Engineer: The target is the B9 protein family domain-containing protein from Hexamita inflata.

Target sequence: MNLYLTGQLHSVHNINIDNIKIKQQLKLPEGWVLKSGTEQVESQYCQTQDSNEGYILQIPYEYELETGTIKEWPTFTIQLYQKAKKEDILLAQCSYFIPYGDGKSVSKQHLNNDKGYSYGFVNVDNWVFKNNFDQLVEYVKRSDSKQIQKQEDKKEASESK

Starting minibinder: MDFSGMNDAEMVREVIRILREIARSPGPSDEDVKELYFEVMRVTNDNDEAKILIVLRIQFRRARDNGEKRRILRIFVKRLRNLYDRLS

Co-folded model of the target and the binder:
């Protein structure tokens, strides 16, 4: 099975501190192969919040995955850090399964601190598609060729005036 | 690229404008296109259109030369016009 996953860490909210960084890791179970994409993505350090809307991040990611099994499903781990002099401090984290169904998933992922209490949440957008891309690529090529020819014919007619 | 203050249709129109400029450039880079693609995916709600946009993204990343990249960007612009018409 081939799976394409694209999405973003849109924003983080309900945290009362400055100088933060967000990291996200894709965790693949055995039998899953990462064909393309970066397993970890991260924000820059964010010094202050964007007014009343928390931290607007818009950190994109895209993955091409392949698997021979669906017994285990990949997860994302999201970690919130605060900047520190020697080593950044992990404040809160969560893990969640990537969406199973095809299509768009918009969700709020609550983070928990080391005491197990809720500390902030992240708004996440995901698109998941389990598709045969070769057939879809051929469809796009045929659709585009017809559209380009139509525009060229229209342009030629206009110029003959 | 800053799309703050724009509604979805205005953002898509601006993305189309920028992609046309990139398509005329001597060497369109993945970094130029990546952010625009993700902004469009955020507002795309039709699964069939989203699949086409994903395929175009993969083709752009795998393209062997700048001519192929420009051809793919022109197809991308054409698909975004349909999205713009649906949003406006």
């Amino acid at each position: 099975m081939n799976l394409y996953l694209t999405g973003q860490l849109h924003s983080v909210h309900n945290i009362n501190i400055d100088n933060i960084k967000i990291k996200q890791q894709l965790k693949l179970p055995e039998g899953w192969v990462l064909k393309s994409g970066t397993e970890q993505v991260e924000s820059q350090y964010c010094q202050t919040q964007d007014s009343n809307e928390g931290y607007i991040l818009q950190i994109p990611y895209e993955y091409e995955l392949e698997t021979g099994t669906i017994k285990e499903w990949p997860t994302f781990t999201i970690q919130l850090y605060q900047k520190a002099k020697k080593e950044d401090i992990l404040l809160a984290q969560c893990s969640y399964f990537i969406p199973y169904g095809d299509g768009k998933s918009v969700s709020k992922q609550h983070l928990n601190n080391d005491k197990g209490y809720s500390y902030g949440f992240v708004n996440v957008d995901n698109w998941v598609f389990k598709n045969n891309f070769d057939q879809l690529v051929e469809y796009v090529k045929r659709s585009d060729s017809k559209q380009i020819q139509k525009q060229e014919d229209k342009k030629e007619a206009s110029e003959s005036k | 690229m800053d799309f703050s203050g724009m509604n979805d249709a205005e953002m898509v129109r601006e993305v189309i404008r920028i992609l046309r400029e990139i398509a005329r450039s001597p060497g369109p880079s993945d970094e130029d296109v990546k952010e625009l693609y993700f902004e469009v995916m955020r507002v795309t709600n039709d699964n069939d259109e989203a699949k086409i946009l994903i395929v175009l993204r993969i083709q752009f990343r795998r393209a062997r030369d700048n001519g192929e990249k420009r051809r793919i960007l022109r197809i991308f612009v054409k698909r975004l016009r349909n999205l713009y018409d649906r949003l406006s």

Analyst: Every structure and outcome here is computed, and nothing about binding is measured.

Engineer: The first step pairs p.Asn47Ser with p.Ile52Leu, both in the binder's helix 3. What happens?

Analyst: The pair is inferior by the score, so the starting design remains the parent. Asn47 lies against target Phe129 and Ile52 against target Val140. The variant has no reliable docked position, so I can't tell which contact suffers.

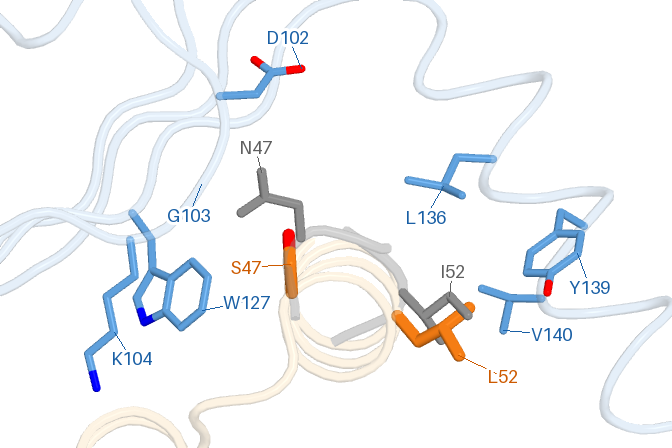
Swaps p.Asn47Ser and p.Ile52Leu near target Lys104, Trp127 and Val140, with old side chains gray, new ones orange and target residues blue. Dashes in these pictures mark polar contacts in a single prediction; some don't hold up in repeat predictions, and the text doesn't count them.

Engineer: What about p.Gly5Lys in a loop and p.Phe38Ala in helix 2?

Analyst: They are predicted to boost binding, and both carry forward. Position 5 makes no consistent contact either way. Phe38 covers target Pro60, Tyr61 and Glu62, whereas alanine touches only Pro60. Meanwhile, binder Tyr37 and Arg57 settle against target Glu62, and binder Arg42 against target Asp125. Removing the ring may let its neighbors approach, though the swaps aren't tested separately.

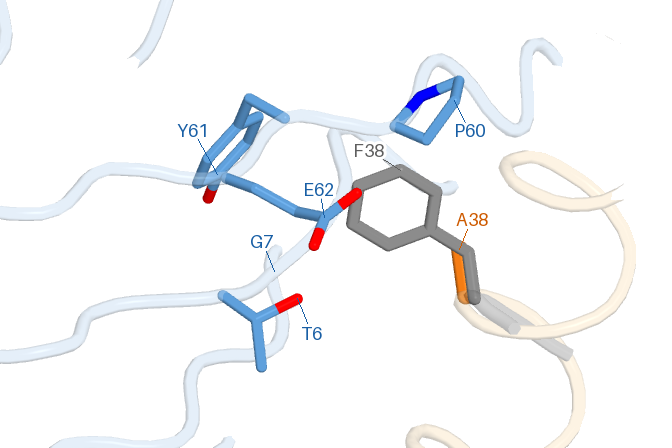
Swap p.Phe38Ala beside target Pro60, Tyr61 and Glu62.

Engineer: And p.Arg57Tyr with p.Ile75Tyr, in helices 3 and 4?

Analyst: Expected affinity falls sharply, and the parent stays. Arg57 forms a salt bridge with target Glu62, and Ile75 rests on target Ile148. Tyrosine cannot supply arginine's positive charge, which may matter, but the variant's placement is too uncertain to show its contacts.

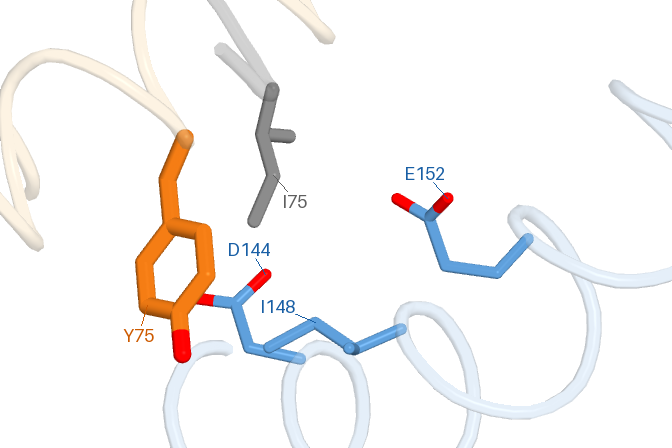
Swap p.Ile75Tyr near target Asp144, Ile148 and Glu152.

Engineer: How do p.Arg42Gly in helix 2 and p.Asn45Met in the following loop fare?

Analyst: They are far inferior by the score and are dropped. Arg42 lies against target His10 and Asp125, and both its backbone and binder Asn45 hydrogen-bond to target Lys104. No dependable complex emerges afterward. Glycine removes the side chain and tends to loosen helices, while methionine bonds poorly to polar groups, so either could contribute.

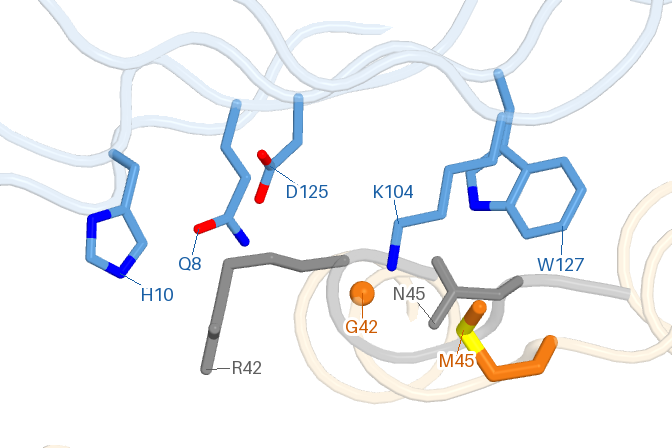
Swaps p.Arg42Gly and p.Asn45Met near target His10, Lys104 and Asp125.

Engineer: Next is p.Thr44Val in that loop, with p.Ile54Leu in helix 3.

Analyst: This step is expected to enhance affinity and becomes the parent. Like threonine, Val44 touches target Trp127 and makes a backbone hydrogen bond to target Lys104. Leu54 keeps target Tyr4 and Phe129 but gives up Phe133, and some contacts elsewhere disappear. The contacts don't explain the gain, although valine's nonpolar surface may suit tryptophan, and leucine generally favors helices more than isoleucine does.

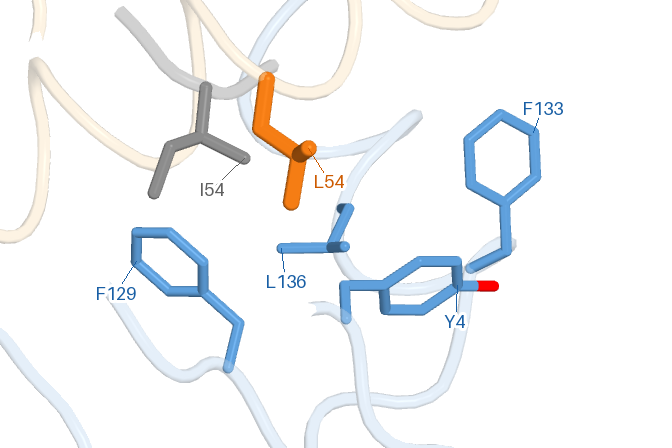
Swap p.Ile54Leu among target Tyr4, Phe129 and Phe133.

Engineer: What does p.Glu35Arg do by itself in helix 2?

Analyst: It is superior by the score, so it is kept. Glu35 only grazes target Pro60, while arginine lies against it. Binder Lys34, Ala38 and Ile52 also gain contacts with target Tyr61, Gln8 and Val140, respectively. Arginine's longer chain plausibly covers the proline better, and its charge may suit a region containing target Glu62.

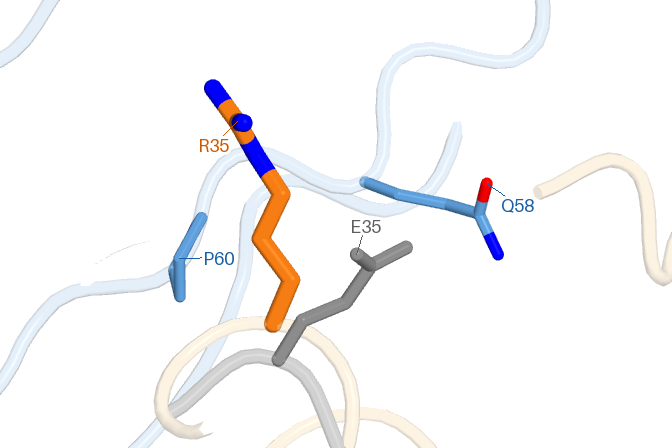
Swap p.Glu35Arg beside target Gln58 and Pro60.

Engineer: Suppose we combine p.Glu39Ile in helix 2 with p.Ala50Glu in helix 3.

Analyst: That is predicted to diminish binding, leaving the parent in place. Ile39 still touches target Gln58 but loses glutamate's hydrogen bonds to it and to target Gln8. Ala50 nestles against target Trp127 and Phe129, whereas Glu50 only brushes Trp127 and Lys104. Binder Val44 loses Trp127 too. A larger, charged residue may fit poorly against those rings.

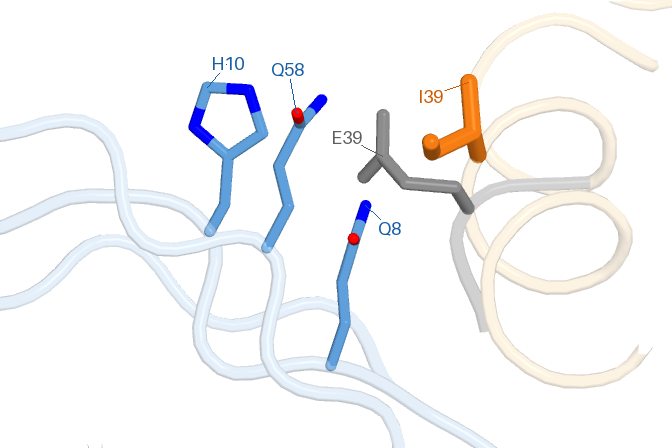
Swap p.Glu39Ile near target Gln8, His10 and Gln58.

Engineer: And the loop swap p.Val44Ala with p.Leu54Asn in helix 3?

Analyst: Predicted binding drops steeply, so neither is retained. The parent sets Val44 against target Trp127, and Leu54 against target Tyr4 and Phe129. The variant cannot be placed reliably. Shrinking one side chain and making the other polar probably removes useful hydrophobic cover from these aromatic residues.

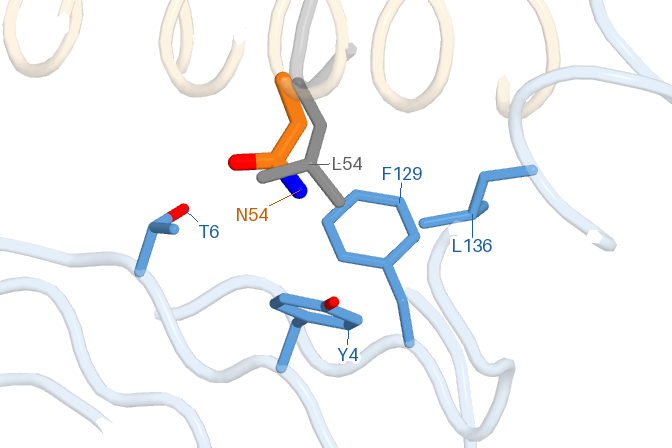
Swap p.Leu54Asn near target Tyr4 and Phe129, with the variant overlaid on the parent's pose.

Engineer: How about p.Leu54Tyr and p.Arg57Tyr, both in helix 3?

Analyst: The result is inferior by the score, and the parent stands. Tyr54 keeps target Tyr4 and Phe129 and adds Thr6, but Tyr57 hardly reaches target Glu62, losing the salt bridge. Binder Lys34 and Arg35 also shed contacts. Both steps containing Tyr57 fare poorly, which suggests the charge matters, though neither isolates it.

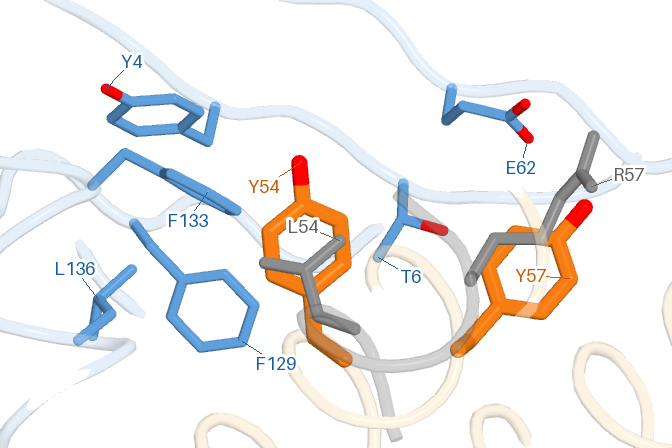
Swaps p.Leu54Tyr and p.Arg57Tyr near target Tyr4, Thr6, Glu62 and Phe129.

Engineer: What comes of p.Lys34Arg in helix 2 plus p.Ile58Arg in helix 3?

Analyst: They are expected to reduce affinity and are set aside. Arg34 keeps lysine's contacts with target Pro60 and Glu62 but misses Tyr61. Binder Arg58 still touches target Tyr4 and gains a salt bridge to Glu64, yet loses isoleucine's contact with Phe133. The new charge pair may not repay the lost aromatic packing.

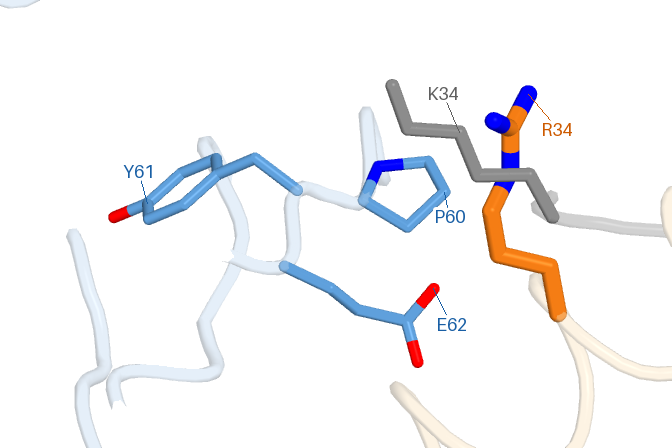
Swap p.Lys34Arg beside target Pro60, Tyr61 and Glu62.

Engineer: And p.Asn45Asp alone, in the loop after helix 2?

Analyst: It is about level by the score, so the parent keeps Asn45. The hydrogen bond to target Lys104 becomes a salt bridge. The added attraction may be offset by the cost of pulling water away from a charged group.

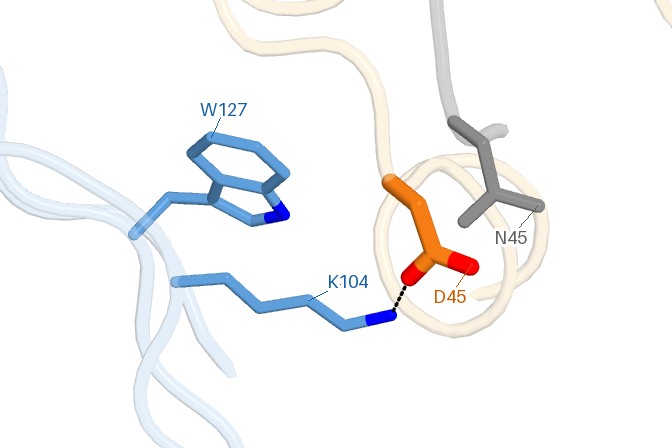
Swap p.Asn45Asp near target Lys104 and Trp127.

Engineer: Take p.Val43Asp in helix 2 with p.Leu54Ile in helix 3.

Analyst: The pair is predicted to diminish binding greatly and isn't adopted. Either residue at 43 only skims target Lys104, and Ile54 touches target Tyr4 and Phe129 as leucine does. Elsewhere, binder Tyr37 shifts its hydrogen bond from target Thr6 to Tyr4. These contacts leave the size of the drop unexplained, though aspartate may destabilize the helix.

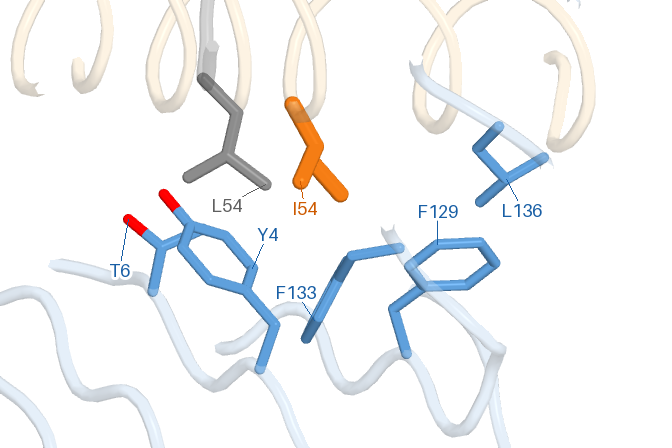
Swap p.Leu54Ile among target Tyr4, Thr6 and Phe129.

Engineer: What if helix 2 takes p.Met41Gln and p.Val43Gln?

Analyst: That is expected to reduce affinity substantially, so the parent is unchanged. Met41 touches target Trp127 and Phe129, with a backbone hydrogen bond to Trp127. Gln41 retains only the packing against Trp127. Position 43 stays marginal to target Lys104. Methionine's flexible, nonpolar chain probably suits the rings better, but Gln43 could also disturb the binder itself.

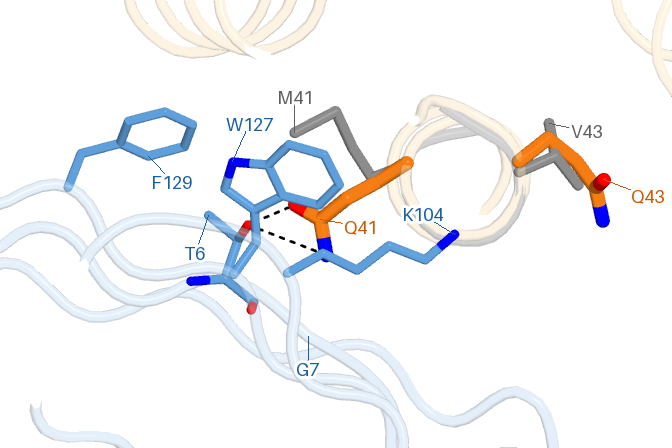
Swaps p.Met41Gln and p.Val43Gln near target Lys104, Trp127 and Phe129.

Engineer: How does p.Ala50Ile in helix 3 compare?

Analyst: It is much inferior by the score, and alanine stays. Ile50 meets target Lys104 instead of Trp127 and Phe129, while binder Met41 loses Phe129 and Val44 loses Trp127. Since glutamate also loses the close fit here, I infer that the site has room only for a small residue.

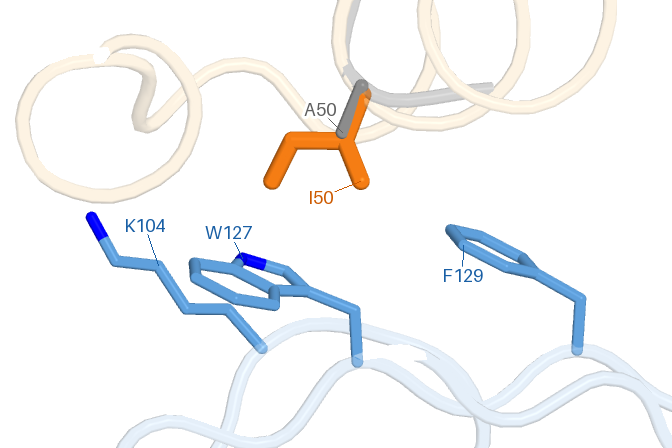
Swap p.Ala50Ile near target Lys104, Trp127 and Phe129, with the old binder overlaid on the new pose.

Engineer: And p.Lys34Asn in helix 2?

Analyst: This swap is predicted to diminish binding markedly, so it is discarded. Lysine spans target Pro60, Tyr61 and Glu62, but asparagine reaches only Pro60. Binder Arg57 also loses packing against Glu62. Reach and positive charge probably help, and the earlier arginine's loss of Tyr61 suggests shape matters too.

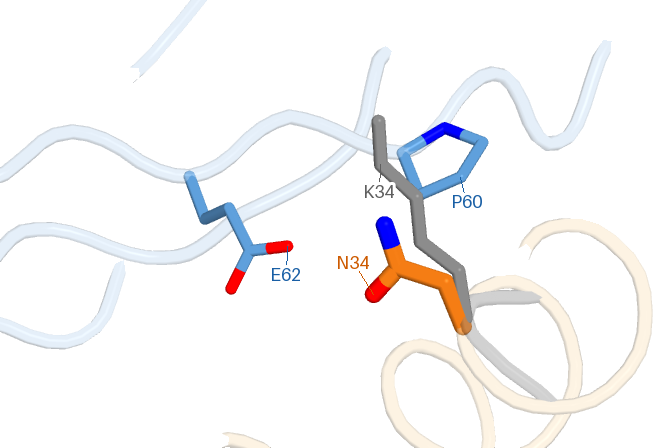
Swap p.Lys34Asn beside target Pro60 and Glu62, with the old binder overlaid on the new pose.

Engineer: What about p.Leu54Ile in helix 3 alongside p.Arg79Tyr in helix 4?

Analyst: Expected affinity is much lower, and the parent holds. Ile54 again keeps target Tyr4 and Phe129. Arg79's salt bridge to target Asp144 vanishes, with tyrosine only brushing Asp144 and Ser143. That loss may hurt, but both returns to Ile54 fare badly and move binder Tyr37 from target Thr6 to Tyr4, so either swap could be responsible.

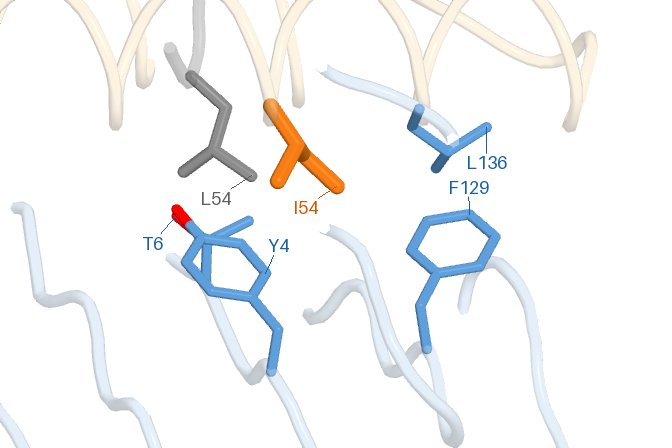
Swap p.Leu54Ile near target Tyr4, Thr6 and Phe129.

Engineer: How do p.Glu39Ala in helix 2 and the loop swap p.Asp46Glu turn out?

Analyst: Together they are expected to enhance affinity, and they give a new parent. Ala39 gives up the hydrogen bonds to target Gln8 and Gln58, and position 46 stays at the fringe of target Trp127. Binder Arg42 gains a salt bridge to target Asp125, but that also appears in several inferior variants, so it doesn't explain the gain. Glu39's bonds seem dispensable, further pointing to Glu50 in the earlier setback.

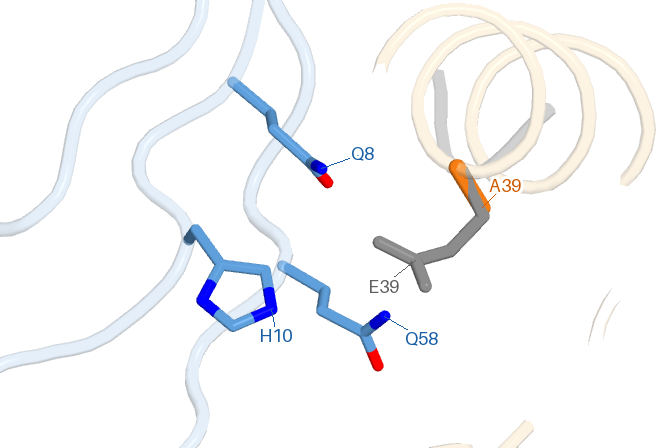
Swap p.Glu39Ala near target Gln8, His10 and Gln58.

Engineer: Which design is best overall?

Analyst: This one, which is far superior to the start by the score and has a confidently predicted interface. It carries p.Gly5Lys, p.Glu35Arg, p.Phe38Ala, p.Glu39Ala, p.Thr44Val, p.Asp46Glu and p.Ile54Leu.

Final sequence: MDFSKMNDAEMVREVIRILREIARSPGPSDEDVKRLYAAVMRVVNENDEAKILLVLRIQFRRARDNGEKRRILRIFVKRLRNLYDRLS

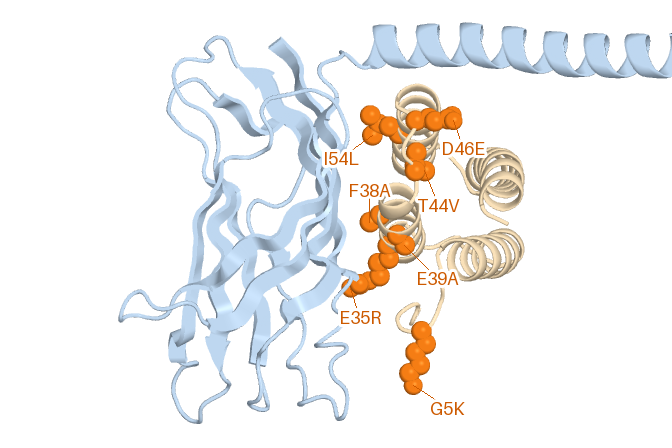
The whole final complex, with the target pale blue, the binder pale orange and side chains that differ from the start as orange spheres.

Engineer: So what does this target want from a binder?

Analyst: The predictions favor a closely fitted nonpolar center. Binder Met41, Val44, Ala50 and Leu54 cover target Trp127, Phe129 and Tyr4, while binder Ile52, Val55 and Ile58 meet the target helix running from Phe133 to Ser143.

Around that center, they favor long, positive side chains: binder Lys34 and Arg35 at target Pro60, Arg42 at target Asp125, Arg57 and Arg61 at target Glu62, Arg62 at target Glu64, and Arg79 at target Asp144. Alanine suffices at binder positions 38 and 39, and either asparagine or aspartate at 45 serves target Lys104.

They disfavor enlarging binder Ala50 or shortening Lys34, the clearest warnings because each is tested alone. Paired swaps also argue, less firmly, against polar residues at binder positions 41, 43, 54 and 58, isoleucine at 54, and tyrosine in place of Arg57 or Arg79.